# Nanobody designs against a WGR domain-containing protein from Bacteroidota

Target sequence: MDRYRINFVCNKLPDQKTGLSGFKVGENYEGRAFNGLFEINAKWGSGNESKLISKSLFDEYFELVQENQYVKNSA

Starting nanobody, numbered sequentially along the chain: QVQLQESGGGLVQAGDSLRLSCAASGRTSSTRYMGWFRQAPGKEREFVAGIFVRNGNTHYADFVKGRFTISRDNVKNTVYLQMNSLKPEDTAVYYCAAASESRGVLEVGGMDYWGQGTQVTVSS

This is the structural model for those sequences.
Amino acid sequence: MDRYRINFVCNKLPDQKTGLSGFKVGENYEGRAFNGLFEINAKWGSGNESKLISKSLFDEYFELVQENQYVKNSA
Amino acid sequence: QVQLQESGGGLVQAGDSLRLSCAASGRTSSTRYMGWFRQAPGKEREFVAGIFVRNGNTHYADFVKGRFTISRDNVKNTVYLQMNSLKPEDTAVYYCAAASESRGVLEVGGMDYWGQGTQVTVSS
């Protein structure tokens, strides 16, 4: 299955137990999504490895930002 | 469209508290984020505090250091900024802002709607 790019905002700092680090609340990030999973990294090209997380874990700390999709679908 | 109206500004002394209010009206159901920005004379408008509508999570600029609290009344569509331990450097026009998506929420350019501002002046 192909991966596609996503943009998201951090709306809550991840708990240290999750292994998710480097995020700041209010900042936007880029990642990828496929098969209902999310591949994310606070900083691309920094040497940090990306994490593959579930939708439920993603939704706990992050929110997708897809302007045209959300606006058009809610109308 | 969304209309925002700030109130609660004024002249206070250092150490005092002040509570700002922002009433939202119009098409408020599409709003995903609300926040407060401020602009001191000769400076650019800067982020102060914000709240995400989806889950109520809040966040603050570093200079706030626990002195301000943002909250939201969903029934009244009103956002508040409780400002405690005010300092002369907090003197600014405070603006309420709203965005239909949570993109660039720490930046002026990420906001879709603005209030007209309320003056806060803190004397030493």

All structures here, and all gains, losses and ties, are computed estimates rather than measurements.

1. The binder's Gly104, in CDR3, hydrogen-bonds through its backbone to target Asn28, while Met111 has no lasting target contact. What does G104N+M111L do? The modelled interface improves, and this design becomes the baseline. Asn104 keeps the backbone bond, Leu111 stays out of contact, and binder Glu101 now meets target Gln66 and bonds to its backbone. The pair may settle the loop indirectly, but neither substitution can be credited alone.

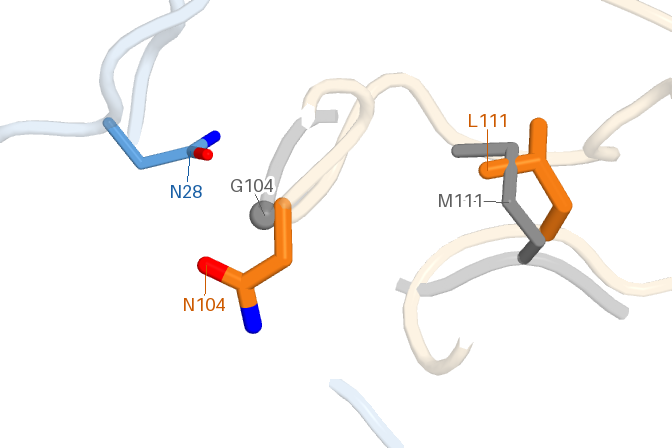
G104N+M111L near target Asn28, with old side chains in gray, new ones in orange and target residues in blue. Each close-up shows one of several predicted models, with close polar atoms joined by dashes; the text counts only contacts that most of the models share.

2. In CDR2, the binder's Asn57 hydrogen-bonds to both the side chain and backbone of target Asn11. How does N57G fare? Computed binding is about unchanged, so the baseline stays. Gly57 only grazes Asn11, but binder Phe52, Asn55 and His59 gain contacts with target Gly26, Asn11 and Val25, respectively. These may offset the missing bonds and some packing lost elsewhere.

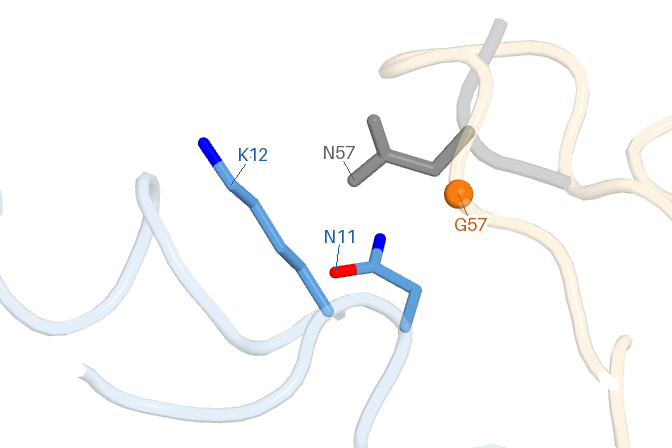
N57G beside target Asn11 and Lys12.

3. The binder's Arg54, in CDR2, forms a salt bridge with target Glu63 and bonds to the backbones of Asp59 and Phe62. Binder Asn104 has its backbone bond to target Asn28. What follows from R54N+N104Q? The design is predicted to bind much more weakly, with no reliable placement on the target. Asparagine lacks arginine's reach and charge, a plausible cause, though the longer Gln104 could contribute.

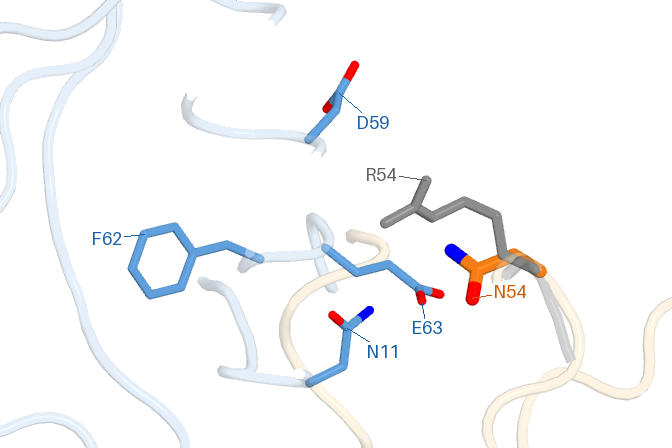
R54N laid onto the earlier design's pose, with target Asn11, Asp59, Phe62 and Glu63.

4. The binder's Ser102, in CDR3, rests against target Val9 and makes a backbone hydrogen bond to Asn28. Is S102P expected to help or hurt? It is expected to help, and it joins the baseline. Pro102 keeps both interactions and also reaches target Glu63 and Val65. Its nonpolar ring probably suits the two valines, and its restricted backbone may steady the loop.

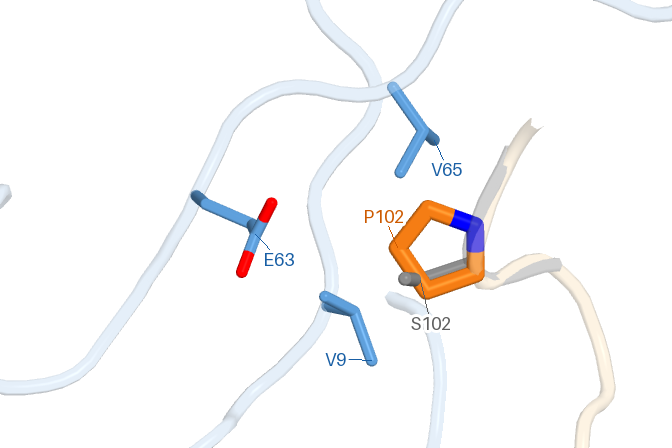
S102P among target Val9, Glu63 and Val65.

5. From CDR1, the binder's Arg32 makes a salt bridge with target Glu63 and a hydrogen bond to the backbone of Leu64. What happens with R32L? Computed binding goes down sharply, and no dependable bound arrangement emerges. A leucine side chain can neither pair with a carboxylate nor donate a hydrogen bond, so this design likely removes a polar anchor.

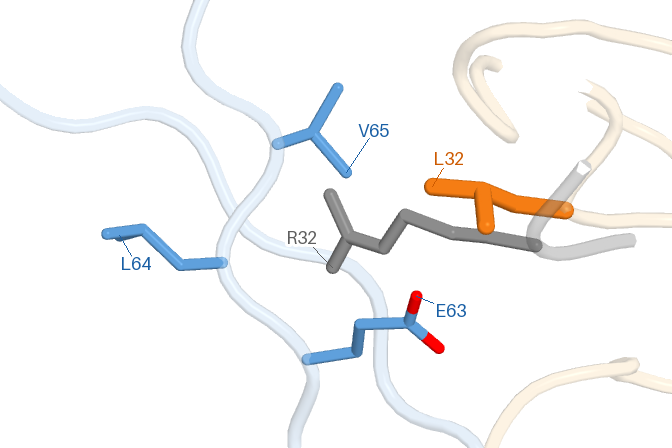
R32L near target Glu63, Leu64 and Val65.

6. The binder's Val105 and Leu106, in CDR3, both lie against target Gly26. What is the effect of V105N+L106A? The modelled interface deteriorates. Both new residues merely brush Gly26, and despite new salt bridges from binder Arg32 and Arg54 to target Glu67, Pro102 loses its bond to target Asn28. Glycine leaves the target's strand exposed, and a polar residue followed by a tiny one may cover it poorly. Their separate effects are unknown.

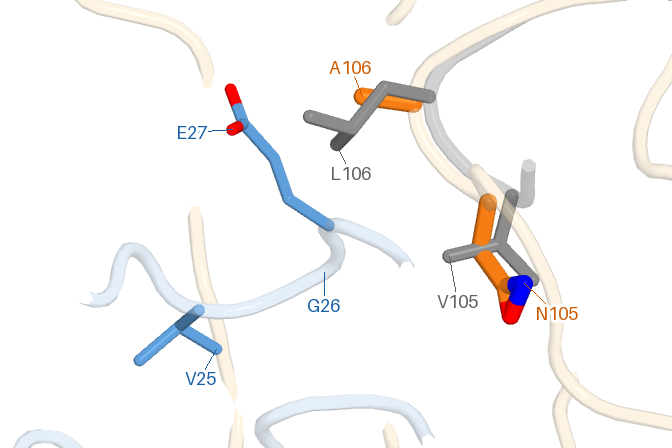
V105N+L106A beside target Val25, Gly26 and Glu27.

7. The binder's Asn57 sits against target Asn11 and bonds to its backbone. How does N57R compare with the baseline? It is expected to hurt greatly, and the complex can no longer be modelled with confidence. Since glycine was tolerated, the lost bond is an unlikely explanation by itself. Arginine's length, or its positive charge near target Lys12, may be the difficulty.

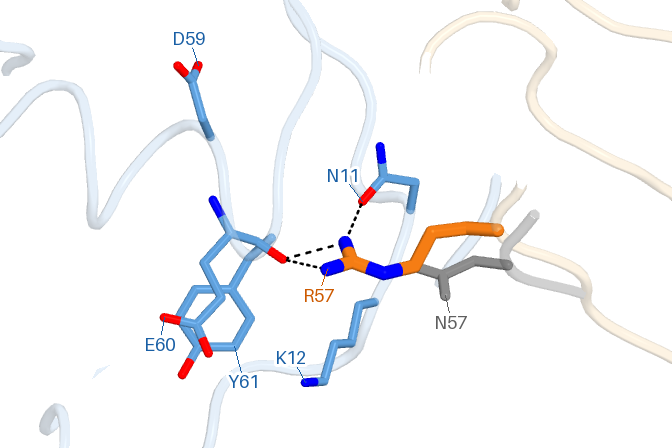
N57R with target Asn11, Lys12, Asp59, Glu60 and Tyr61.

8. Binder Asn57 contacts target Asn11, while binder Glu101, in CDR3, only skims target Leu64, Val65 and Gln66. Which way does N57Y+E101D move the prediction? Computed binding goes down. Tyr57 spreads over target Asn11, Lys12 and Val25 and bonds to the Leu13 backbone, and Asp101 meets Val65. However, binder Pro102 loses its bond to target Asn28, and Leu106 leaves Gly26. The new contacts may come at the cost of CDR3's fit, though either substitution could be responsible.

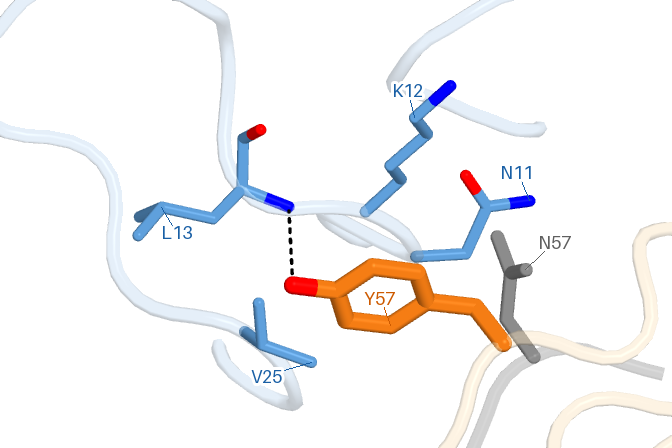
N57Y among target Asn11, Lys12, Leu13 and Val25.

9. The binder's Arg32 engages target Glu63 and Leu64, and its Asn55, in CDR2, hydrogen-bonds to target Asn11. What comes of R32S+N55D? The modelled interface deteriorates severely, leaving the binder's position uncertain. Serine, like leucine, cannot replace the salt bridge, which may be explanation enough. Asp55 also brings negative charge toward an acidic patch, but its own effect is not isolated.

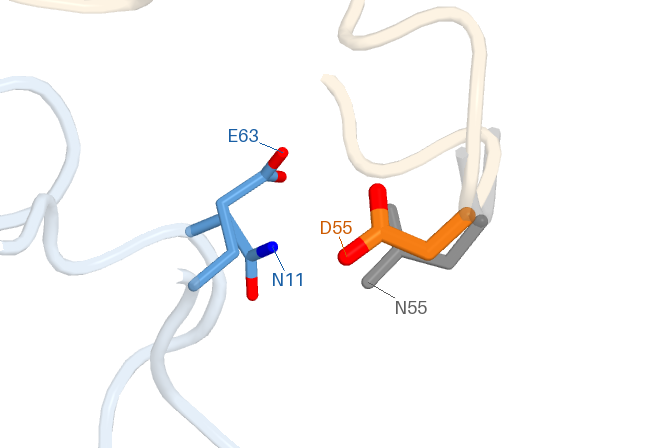
N55D laid onto the earlier design's pose, with target Asn11 and Glu63.

10. What does N57W do in place of the binder asparagine that touches target Asn11 and bonds to its backbone? This design is predicted to bind far more weakly and yields no trustworthy complex. Tryptophan is uncharged, so together with the arginine and glycine results it suggests that bulk is hard to accommodate beside this target loop.

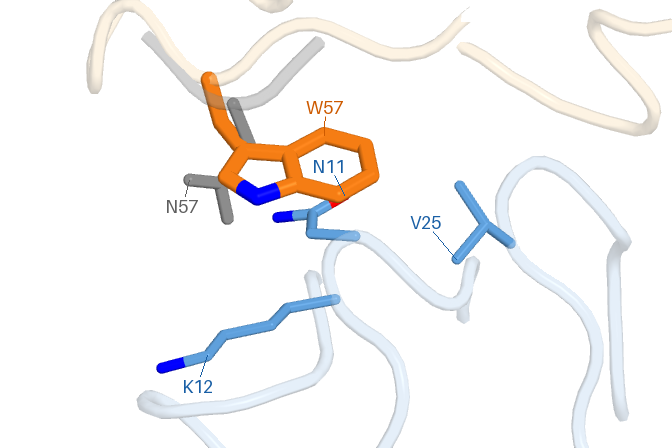
N57W near target Asn11, Lys12 and Val25.

11. The binder's Arg54 pairs with target Glu63 and bonds to the backbones of Asp59 and Phe62. How does R54Y turn out? Computed binding goes down. Tyr54 makes only glancing contact with Glu63, and the salt bridge and backbone bonds disappear. A large side chain with a hydroxyl apparently cannot replace a charged group that donates several hydrogen bonds.

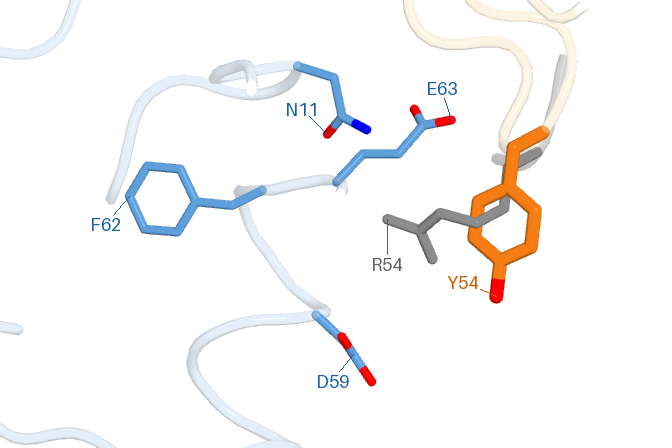
R54Y with target Asn11, Asp59, Phe62 and Glu63.

12. Binder Asn57 bonds to target Asn11, and binder Arg103, in CDR3, lies against target Val65. What is predicted for N57Y+R103E? The pair is expected to hurt badly, and no convincing docked structure results. Tyr57 still allowed a defined complex in design 8, which casts suspicion on Glu103, possibly repelled by target Glu67. The accompanying substitutions differ, however, so the blame remains uncertain.

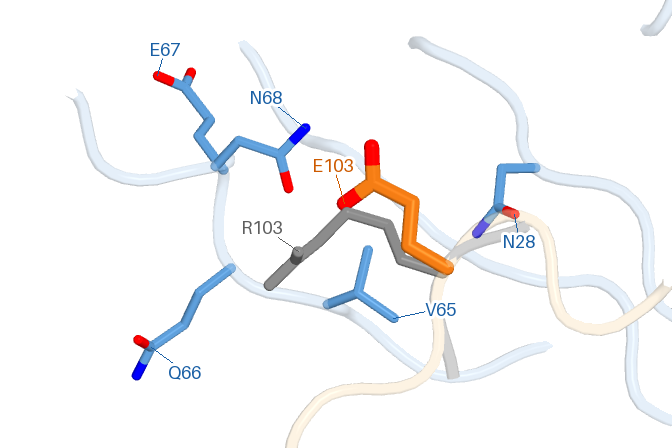
R103E laid onto the earlier design's pose, with target Asn28, Val65, Gln66, Glu67 and Asn68.

13. With the binder's Arg103 resting on target Val65, what does R103W do by itself? The modelled interface deteriorates greatly, and the binder finds no well-defined position. The contact with valine alone does not explain so large a loss. Arginine may suit the site because its flexible stem can cover Val65 while its charged tip faces polar and acidic neighbours, a combination that neither tryptophan nor glutamate offers.

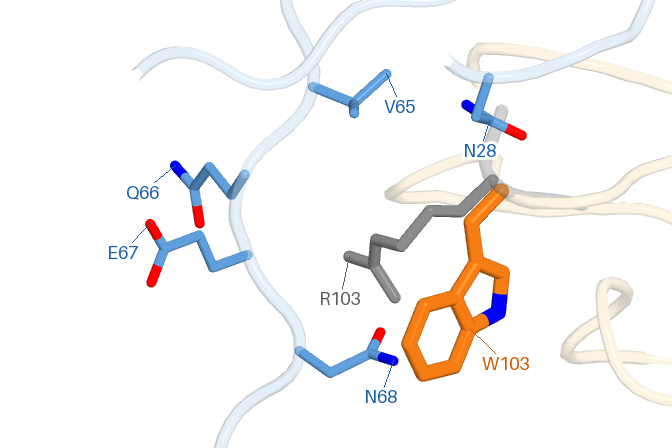
R103W laid onto the earlier design's pose, with target Asn28, Val65, Gln66, Glu67 and Asn68.

14. The binder's Glu101 is in faint contact with target Leu64, Val65 and Gln66, and its Leu106 lies against target Gly26. What does E101L+L106N bring? The design is predicted to bind more tightly and becomes the baseline. Leu101 settles against target Val65, Asn106 bonds to the Val25 backbone, and binder Val105 gains a backbone-to-backbone bond with Gly26, although Arg54 loses its bond to target Asp59. Replacing an acid near acidic target residues and satisfying exposed backbone groups are both plausible gains, and their shares cannot be separated.

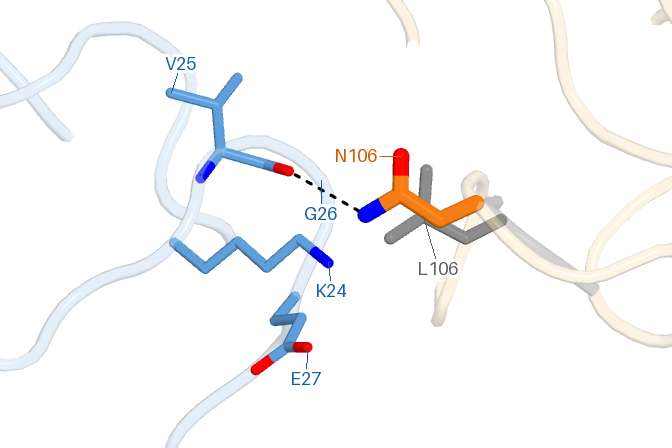
L106N beside target Lys24, Val25, Gly26 and Glu27.

15. Binder Arg54 touches target Glu63 and forms a salt bridge with it, while binder Asn57 bonds to the side chain and backbone of target Asn11. What is the result of R54F+N57F? Computed binding goes down steeply. Phe54 has no persistent target contact, and Phe57 lies against Asn11 and Lys12 without hydrogen bonding. Binder Pro102 and Asn104 lose their backbone bonds to target Asn28, though Asn104 gains a bond to that residue's backbone. Losing the salt bridge and adding bulk at 57 probably both matter.

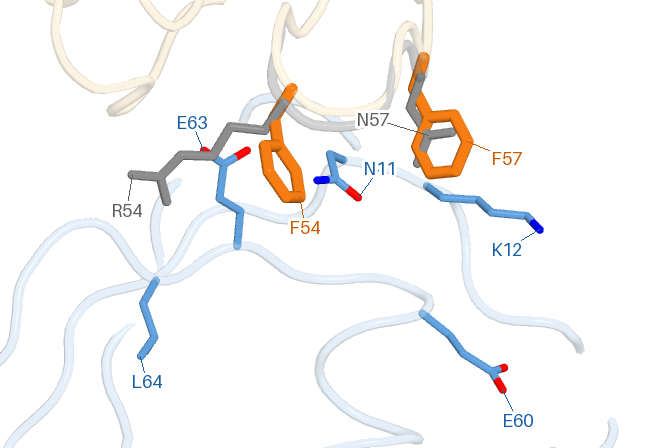
R54F+N57F with target Asn11, Lys12, Glu60, Glu63 and Leu64.

16. Binder Asn57 hydrogen-bonds to target Asn11, and the backbone of binder Asn104 bonds to target Asn28. How does N57I+N104R perform? It is predicted to bind much more weakly, with no credible binding geometry. The branched, nonpolar Ile57 may fit poorly beside Asn11, or the long Arg104 may disturb CDR3. The pair leaves this unresolved.

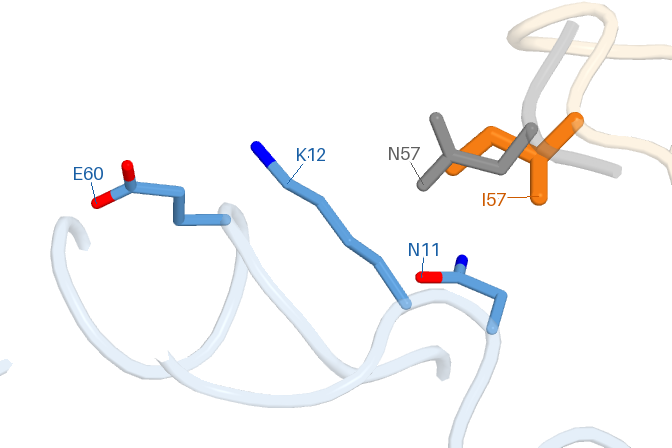
N57I near target Asn11, Lys12 and Glu60.

The best design overall is design 14, which carries E101L+S102P+G104N+L106N+M111L. It is predicted to bind far more tightly than the starting nanobody, and its interface is modelled with confidence.

Final sequence: QVQLQESGGGLVQAGDSLRLSCAASGRTSSTRYMGWFRQAPGKEREFVAGIFVRNGNTHYADFVKGRFTISRDNVKNTVYLQMNSLKPEDTAVYYCAAASLPRNVNEVGGLDYWGQGTQVTVSS

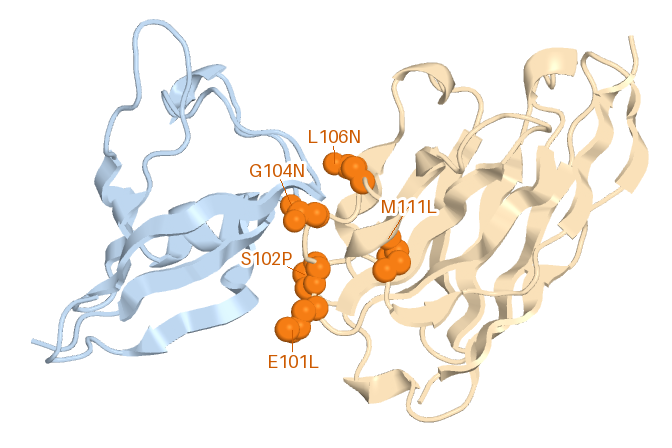
The whole final complex, with the target in pale blue, the binder in pale orange and side chains that differ from the start as orange spheres.

The predictions favor arginines at binder positions 32 and 54, both paired with target Glu63, and another at 103, lying on Val65 and bonding to Gln66. Around target Val9 and Val65 they favor nonpolar side chains, most clearly Pro102, with Leu101 supported only as part of a pair.

Along target Val25, Gly26 and Asn28, the favored CDR3 relies largely on hydrogen bonds involving backbone atoms, made by Pro102, Asn104, Val105 and Asn106. At target Asn11, the compact, polar Asn55 and Asn57 supply hydrogen bonds, with glycine also tolerated at 57. Binder Phe52 covers target Val9, Asn11 and Val25, and His59 adjoins Val25, though neither was varied.

The predictions argue against replacing any of these arginines and against bulky side chains at 57. More tentatively, since the evidence comes from paired substitutions, they discourage long side chains at 104, added acids near the target's glutamates, and changes that loosen CDR3's contact with target Gly26 and Asn28.